User: The target is a barstar (barnase inhibitor) domain-containing protein from Intrasporangiaceae.

Target sequence: MRVLNDRVDLDGLIADAVEEGRQVQVIPGRATKQATLEAFSQELNFPEWFGMNLDALADCLDTLARESEGEWEIVWDGIAELRRDDPRAAAGIESILRELNDEHPKVHVTLINR

Starting binder: QKRRYFSREDVEKVADRILRLAKAEGDERLERIIERLVEQYGGPYSLKNQLNLMYRLLRYLMRKGGSFSGLDREDVRDAFRLIKELLRRAQ

Every structure and binding effect here is a model's prediction, presumably a reasonable guess but not a measurement.

What do the binder substitutions K2Q and I33F do?

Model: Predicted affinity is far lower, and the model cannot place the binder reliably. In the starting design, I33 on the second helix rests against the target's A15, V18 and E19, while K2 only grazes the target. Phenylalanine may be too bulky for that spot, though the two effects cannot be separated. The starting design remains the incumbent, the best so far and the basis for the next step.

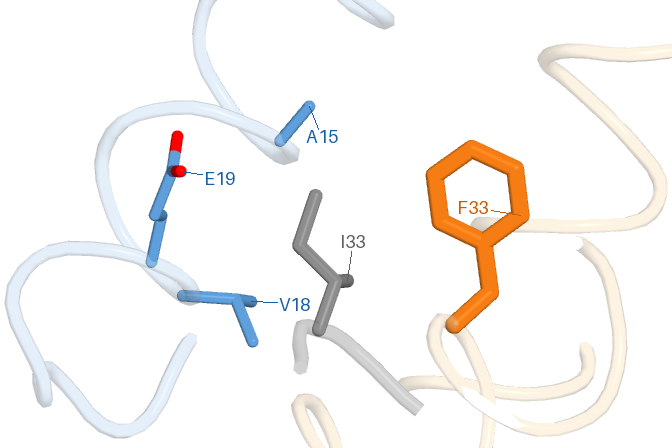
I33F near target A15, V18 and E19, overlaid on the earlier pose, with the old side chain gray, the new one orange and target residues blue. These views use one predicted model apiece and draw its polar contacts as dashes; the description keeps to bonds found in a majority of the models.

User: What about Q40E, N49S, L53Y and R56I?

Model: These give much lower predicted affinity and no dependable pose, so they are dropped. In the incumbent, Q40 and N49 hydrogen-bond to the target backbone at R22 and V24, L53 lies against target I14 and V24, and R56 forms a salt bridge with target D11. With all four altered, none can be singled out.

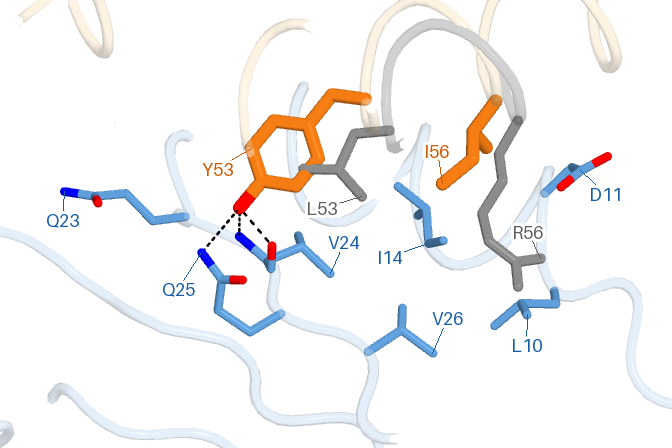
L53Y and R56I beside target D11, I14 and V24.

User: And R32I, N49Q and R56A?

Model: Predicted affinity is about the same, and the incumbent stays. The binder loses the salt bridges from R32 to target E19 and from R56 to target D11, although A56 still touches D11 and I14. The longer Q49 keeps a hydrogen bond to target Q25 but trades the backbone of V24 for that of E43, and binder Q40 loses its contacts. Neither salt bridge appears essential, unless the new contacts compensate.

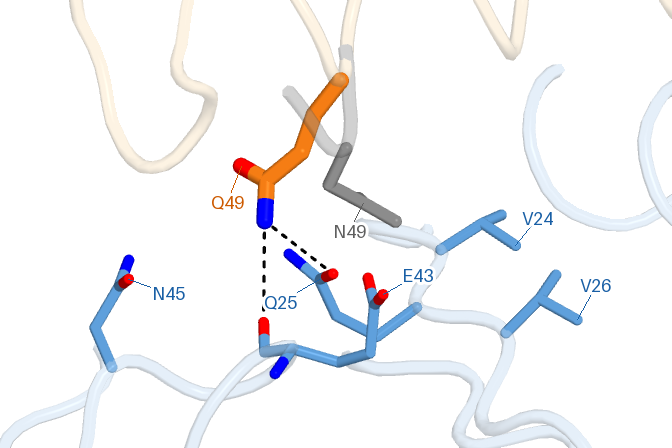
N49Q with target V24, Q25 and E43.

User: How do Q40H, L53H and L57M fare?

Model: Predicted affinity is lower, with an uncertain pose, and the set is discarded. L53 and L57, on the binder's third helix, cover a nonpolar patch made of target I14, A15 and V24. A polar histidine plausibly suits it less than leucine, but the other substitutions could also contribute.

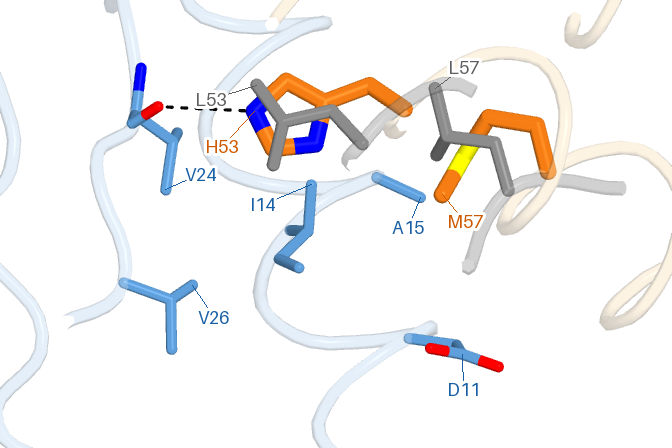
L53H and L57M facing target I14, A15 and V24.

User: What happens with R36F and S46D?

Model: The pair has far lower predicted affinity and is not kept. No reliable complex emerges. The binder's R36 donates a hydrogen bond to the backbone of target E19, at the end of a helix, which phenylalanine's side chain cannot do. That seems the likelier cause, since binder S46 hardly reaches the target.

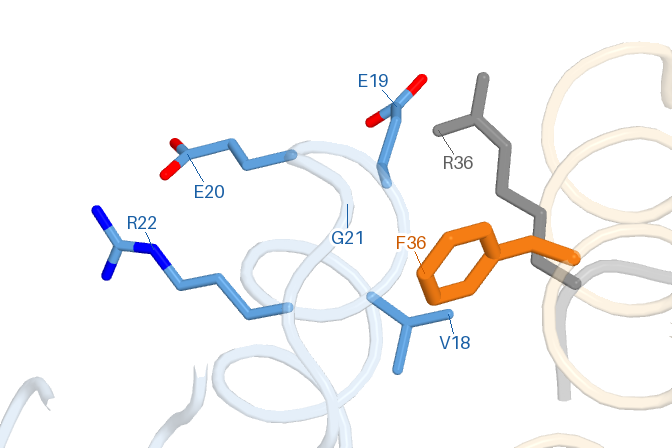
R36F near target V18, E19 and G21.

User: Next, R56H and A79V?

Model: Predicted affinity is far higher, and this becomes the incumbent. Where R56 formed a salt bridge with target D11, H56 forms a hydrogen bond, and its nonpolar contact extends to target L10 as well as I14. A compact ring with polar nitrogens may suit this boundary between acidic and hydrophobic residues. Binder position 79, on the fourth helix, has no lasting target contact either way, but valine could help the fold, so the gain belongs to the pair.

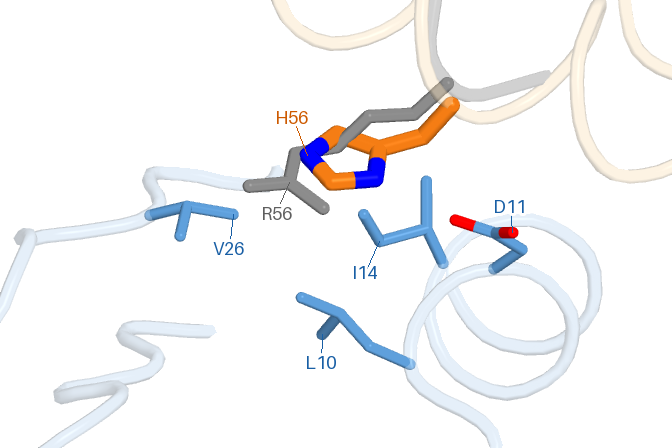
R56H among target L10, D11 and I14.

User: What of Q1H, R29F, Q40Y and H56K?

Model: They leave predicted affinity much lower and the pose unresolved, so the incumbent holds. R29F removes the charge that pairs with target D16 and E19, H56K removes the ring beside target L10 and I14, and Q40Y enlarges a residue lying against target Q23. Any of these could matter, whereas binder Q1 is off the interface.

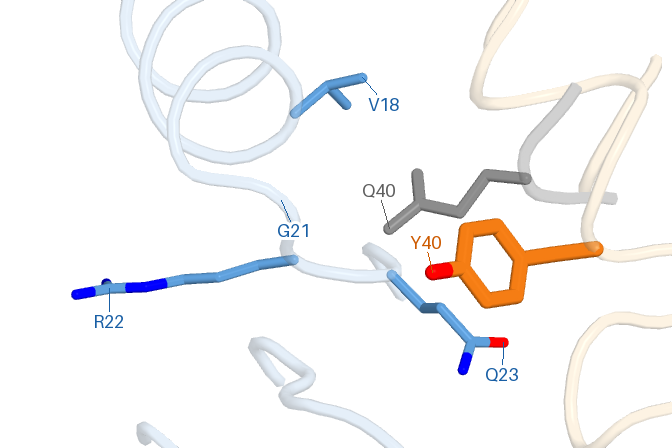
Q40Y near target V18, G21, R22 and Q23.

User: And R29K, R36F, Y41N and H56M?

Model: Predicted affinity is again far lower, without a trustworthy pose, and nothing carries forward. R29K preserves the charge, and binder Y41 only brushes target Q23. However, R36F and H56M give up the hydrogen bonds to target E19 and D11. R36F has now appeared in two large losses, which is suggestive, though it is never alone.

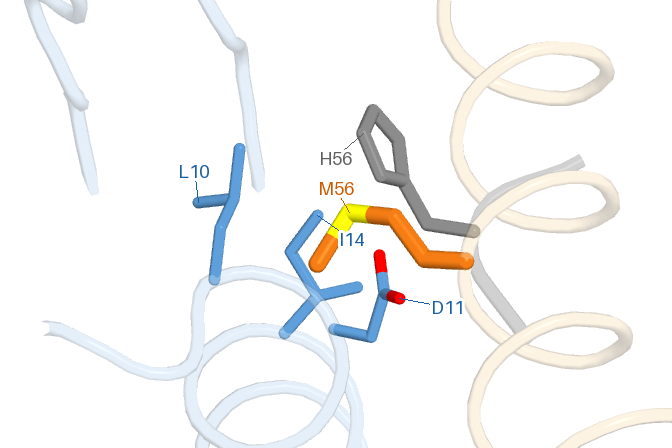
H56M with target L10, D11 and I14, overlaid on the earlier pose.

User: What do R29A, R36K and R63Y do?

Model: Much lower predicted affinity rules this set out. A29 loses the salt bridges to target D16 and E19, and Y63 loses the one to target D9. K36 keeps the backbone hydrogen bond to target E19 but no longer packs there, and binder Q40 leaves target Q23. Removing positive charge from both ends of this acidic stretch probably accounts for much of the loss.

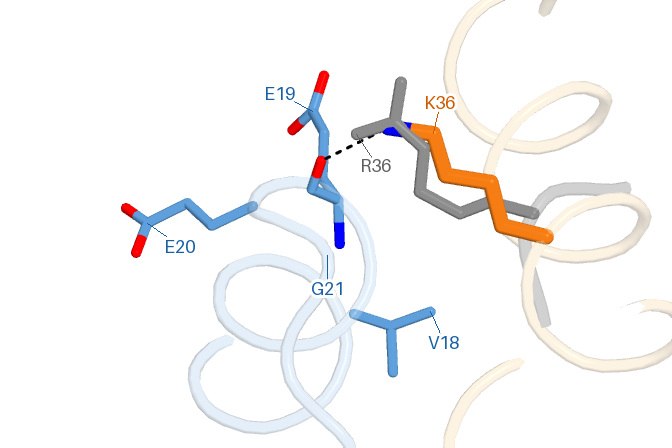
R36K beside target V18 and E19.

User: How about R29K with R63Q?

Model: Predicted affinity is lower, so the incumbent stands. K29 reproduces arginine's salt bridges to target D16 and E19. The neutral Q63 exchanges a salt bridge with target D9 for a hydrogen bond to D11. This points toward the lost charge at 63, although lysine at 29 may have its own cost.

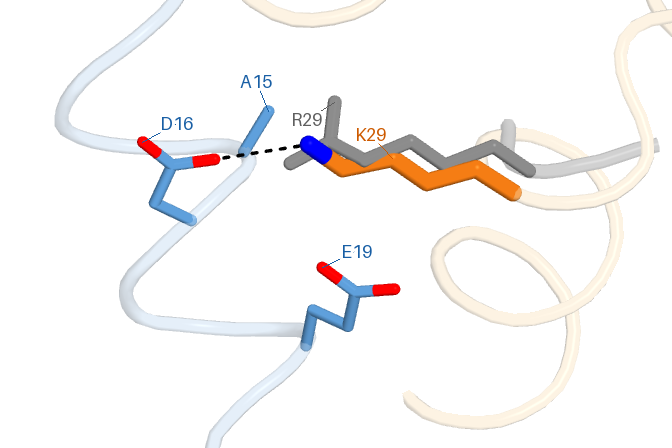
R29K with target A15, D16 and E19.

User: What follows from K2S, R36K and Y41N?

Model: Higher predicted affinity makes this the new incumbent. Like arginine, K36 lies against target V18 and E19 and hydrogen-bonds to the E19 backbone. Binder S2 stays off the target, and N41 skims target Q23 as tyrosine did. The contacts do not explain the gain, but lysine is evidently tolerated at 36.

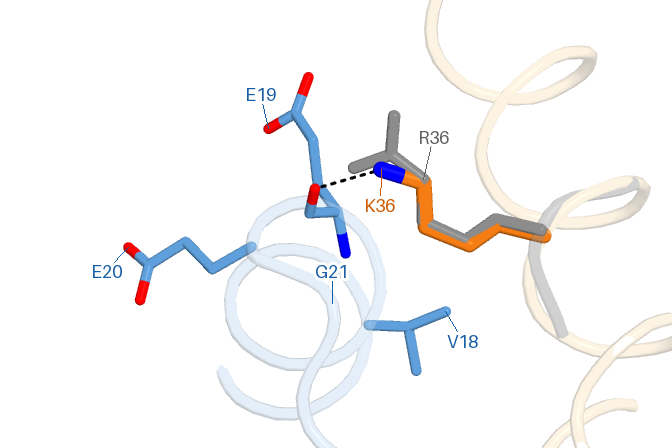
R36K next to target V18, E19 and G21.

User: And K23R with G43D?

Model: Predicted affinity is essentially unchanged, and neither is adopted. Binder positions 23, on the first helix, and 43, in a loop, make no persistent target contact before or after, which fits the result.

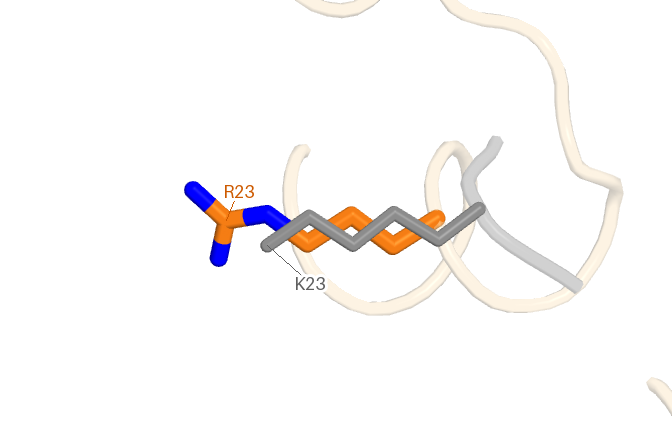
K23R, with no target residue close enough to draw.

User: What about I33N and Q40L?

Model: Predicted affinity is far lower, and both are rejected. N33 gains a hydrogen bond to target E19 but loses isoleucine's contact with A15 and V18. L40 cannot hydrogen-bond to the backbone of target R22 and only grazes that region, while binder K36 stops packing against E19. The new polar bond apparently cannot make up for these losses.

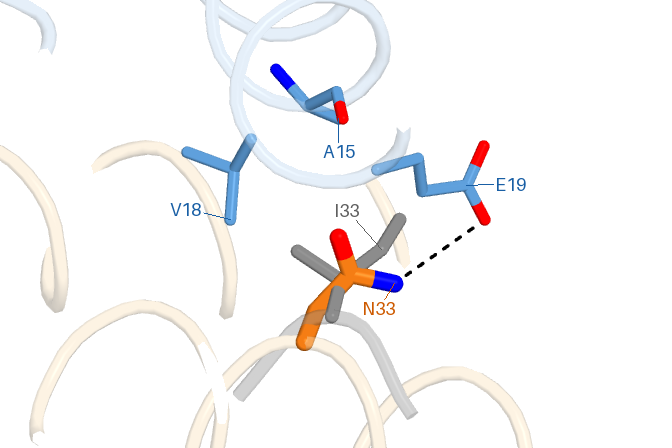
I33N facing target A15, V18 and E19.

User: How do P44S, Q50V and D75E compare?

Model: There is no real change in predicted affinity, so the incumbent continues. Binder P44 by now only brushes target N45, and none of the three new residues holds a target contact. The salt bridge from binder R32 to target E19 disappears, again suggesting it is dispensable.

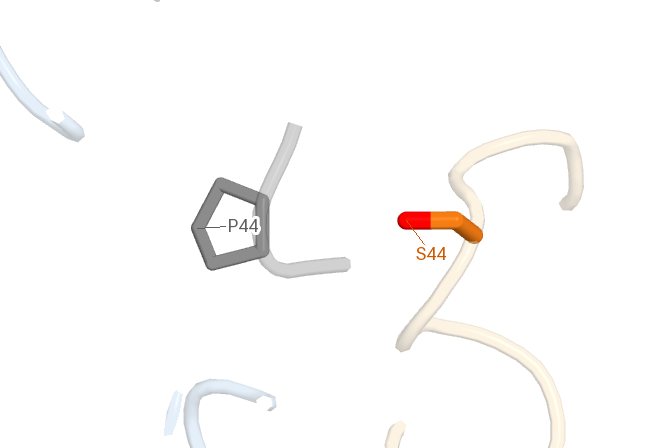
P44S, with the old binder overlaid on the new pose and no target residue close enough to draw.

User: And I33F, P44Q and Y60L?

Model: Predicted affinity is much lower, the binder's placement is doubtful, and the set is dropped. Y60L removes a broad ring lying across target D11, G12 and A15, where small side chains leave room for it. I33F may also crowd target A15 and V18, as suspected in the first step, while binder P44 is peripheral.

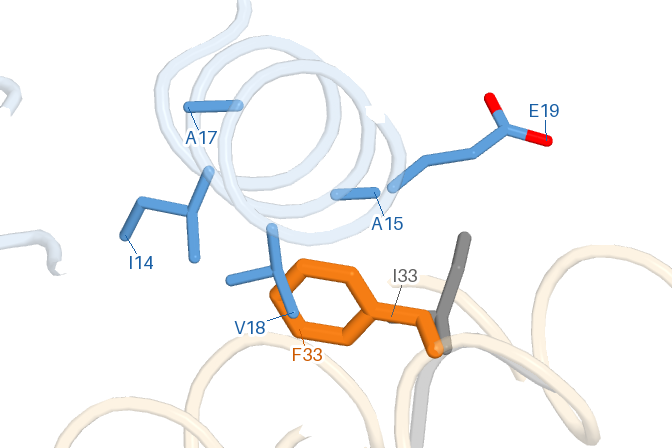
I33F near target A15, V18 and E19, overlaid on the earlier pose.

User: What do K36A and P44S give?

Model: They give lower predicted affinity and are not retained. A36 loses the hydrogen bond to the target E19 backbone and scarcely reaches V18. Since P44S was part of a neutral set earlier and S44 makes no lasting contact, shortening residue 36 is the likelier cause.

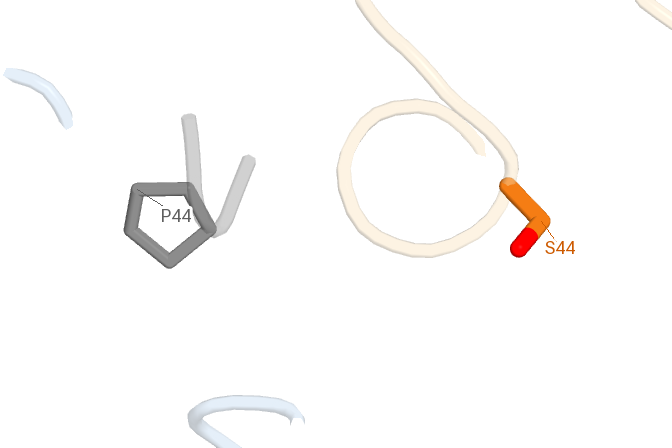
P44S, with the old binder overlaid on the new pose and no target residue near enough to show.

User: What about L19K, Q40M, S46D and R77E?

Model: Predicted affinity is higher, and this design becomes the incumbent. M40 gives up glutamine's hydrogen bond to the target R22 backbone but lies across V18, G21, R22 and Q23. Its flexible, unbranched chain may follow this loop better than leucine did. The other three substitutions make no lasting target contact, yet could affect folding or overall charge, so methionine cannot take sole credit. Binder R32 also loses its salt bridge to target E19.

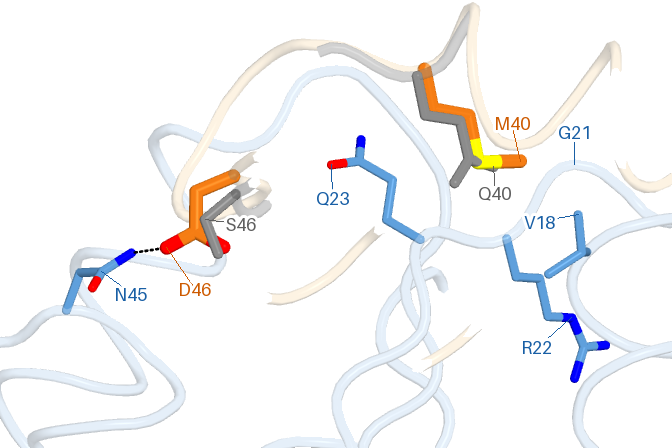
Q40M and S46D with target V18, G21, R22, Q23 and N45.

User: Which design is best overall, and what does this target want?

Model: The best is that last incumbent, with a confidently modelled interface and far higher predicted affinity than the start. It carries K2S, L19K, R36K, Q40M, Y41N, S46D, R56H, R77E and A79V.

Final binder: QSRRYFSREDVEKVADRIKRLAKAEGDERLERIIEKLVEMNGGPYDLKNQLNLMYHLLRYLMRKGGSFSGLDREDVEDVFRLIKELLRRAQ

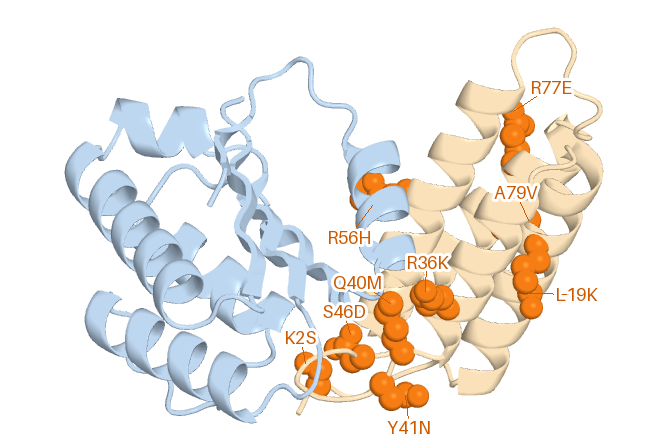
The final complex, with the target pale blue, the binder pale orange and side chains that differ from the start as orange spheres.

The predictions favor a nonpolar center bordered by positive charge, though most evidence comes from combined substitutions. Binder I33, L53, L57 and Y60 cover the target's G12, I14, A15, V18 and V24. R29 pairs with target D16 and E19, while R59 and R63 meet D11 and, for R63, D9.

At binder position 36, they favor a long hydrogen-bond donor, lysine or arginine, for the target E19 backbone. Histidine at 56 appears to suit target L10, D11 and I14, and methionine at 40 suits the loop after V18. Binder N49 adds a hydrogen bond to the target V24 backbone, while R32's salt bridge seems optional.

The predictions argue against aromatic or polar replacements at binder positions 33 and 53, phenylalanine or alanine at 36, and removing the positive charge at 29 or 63.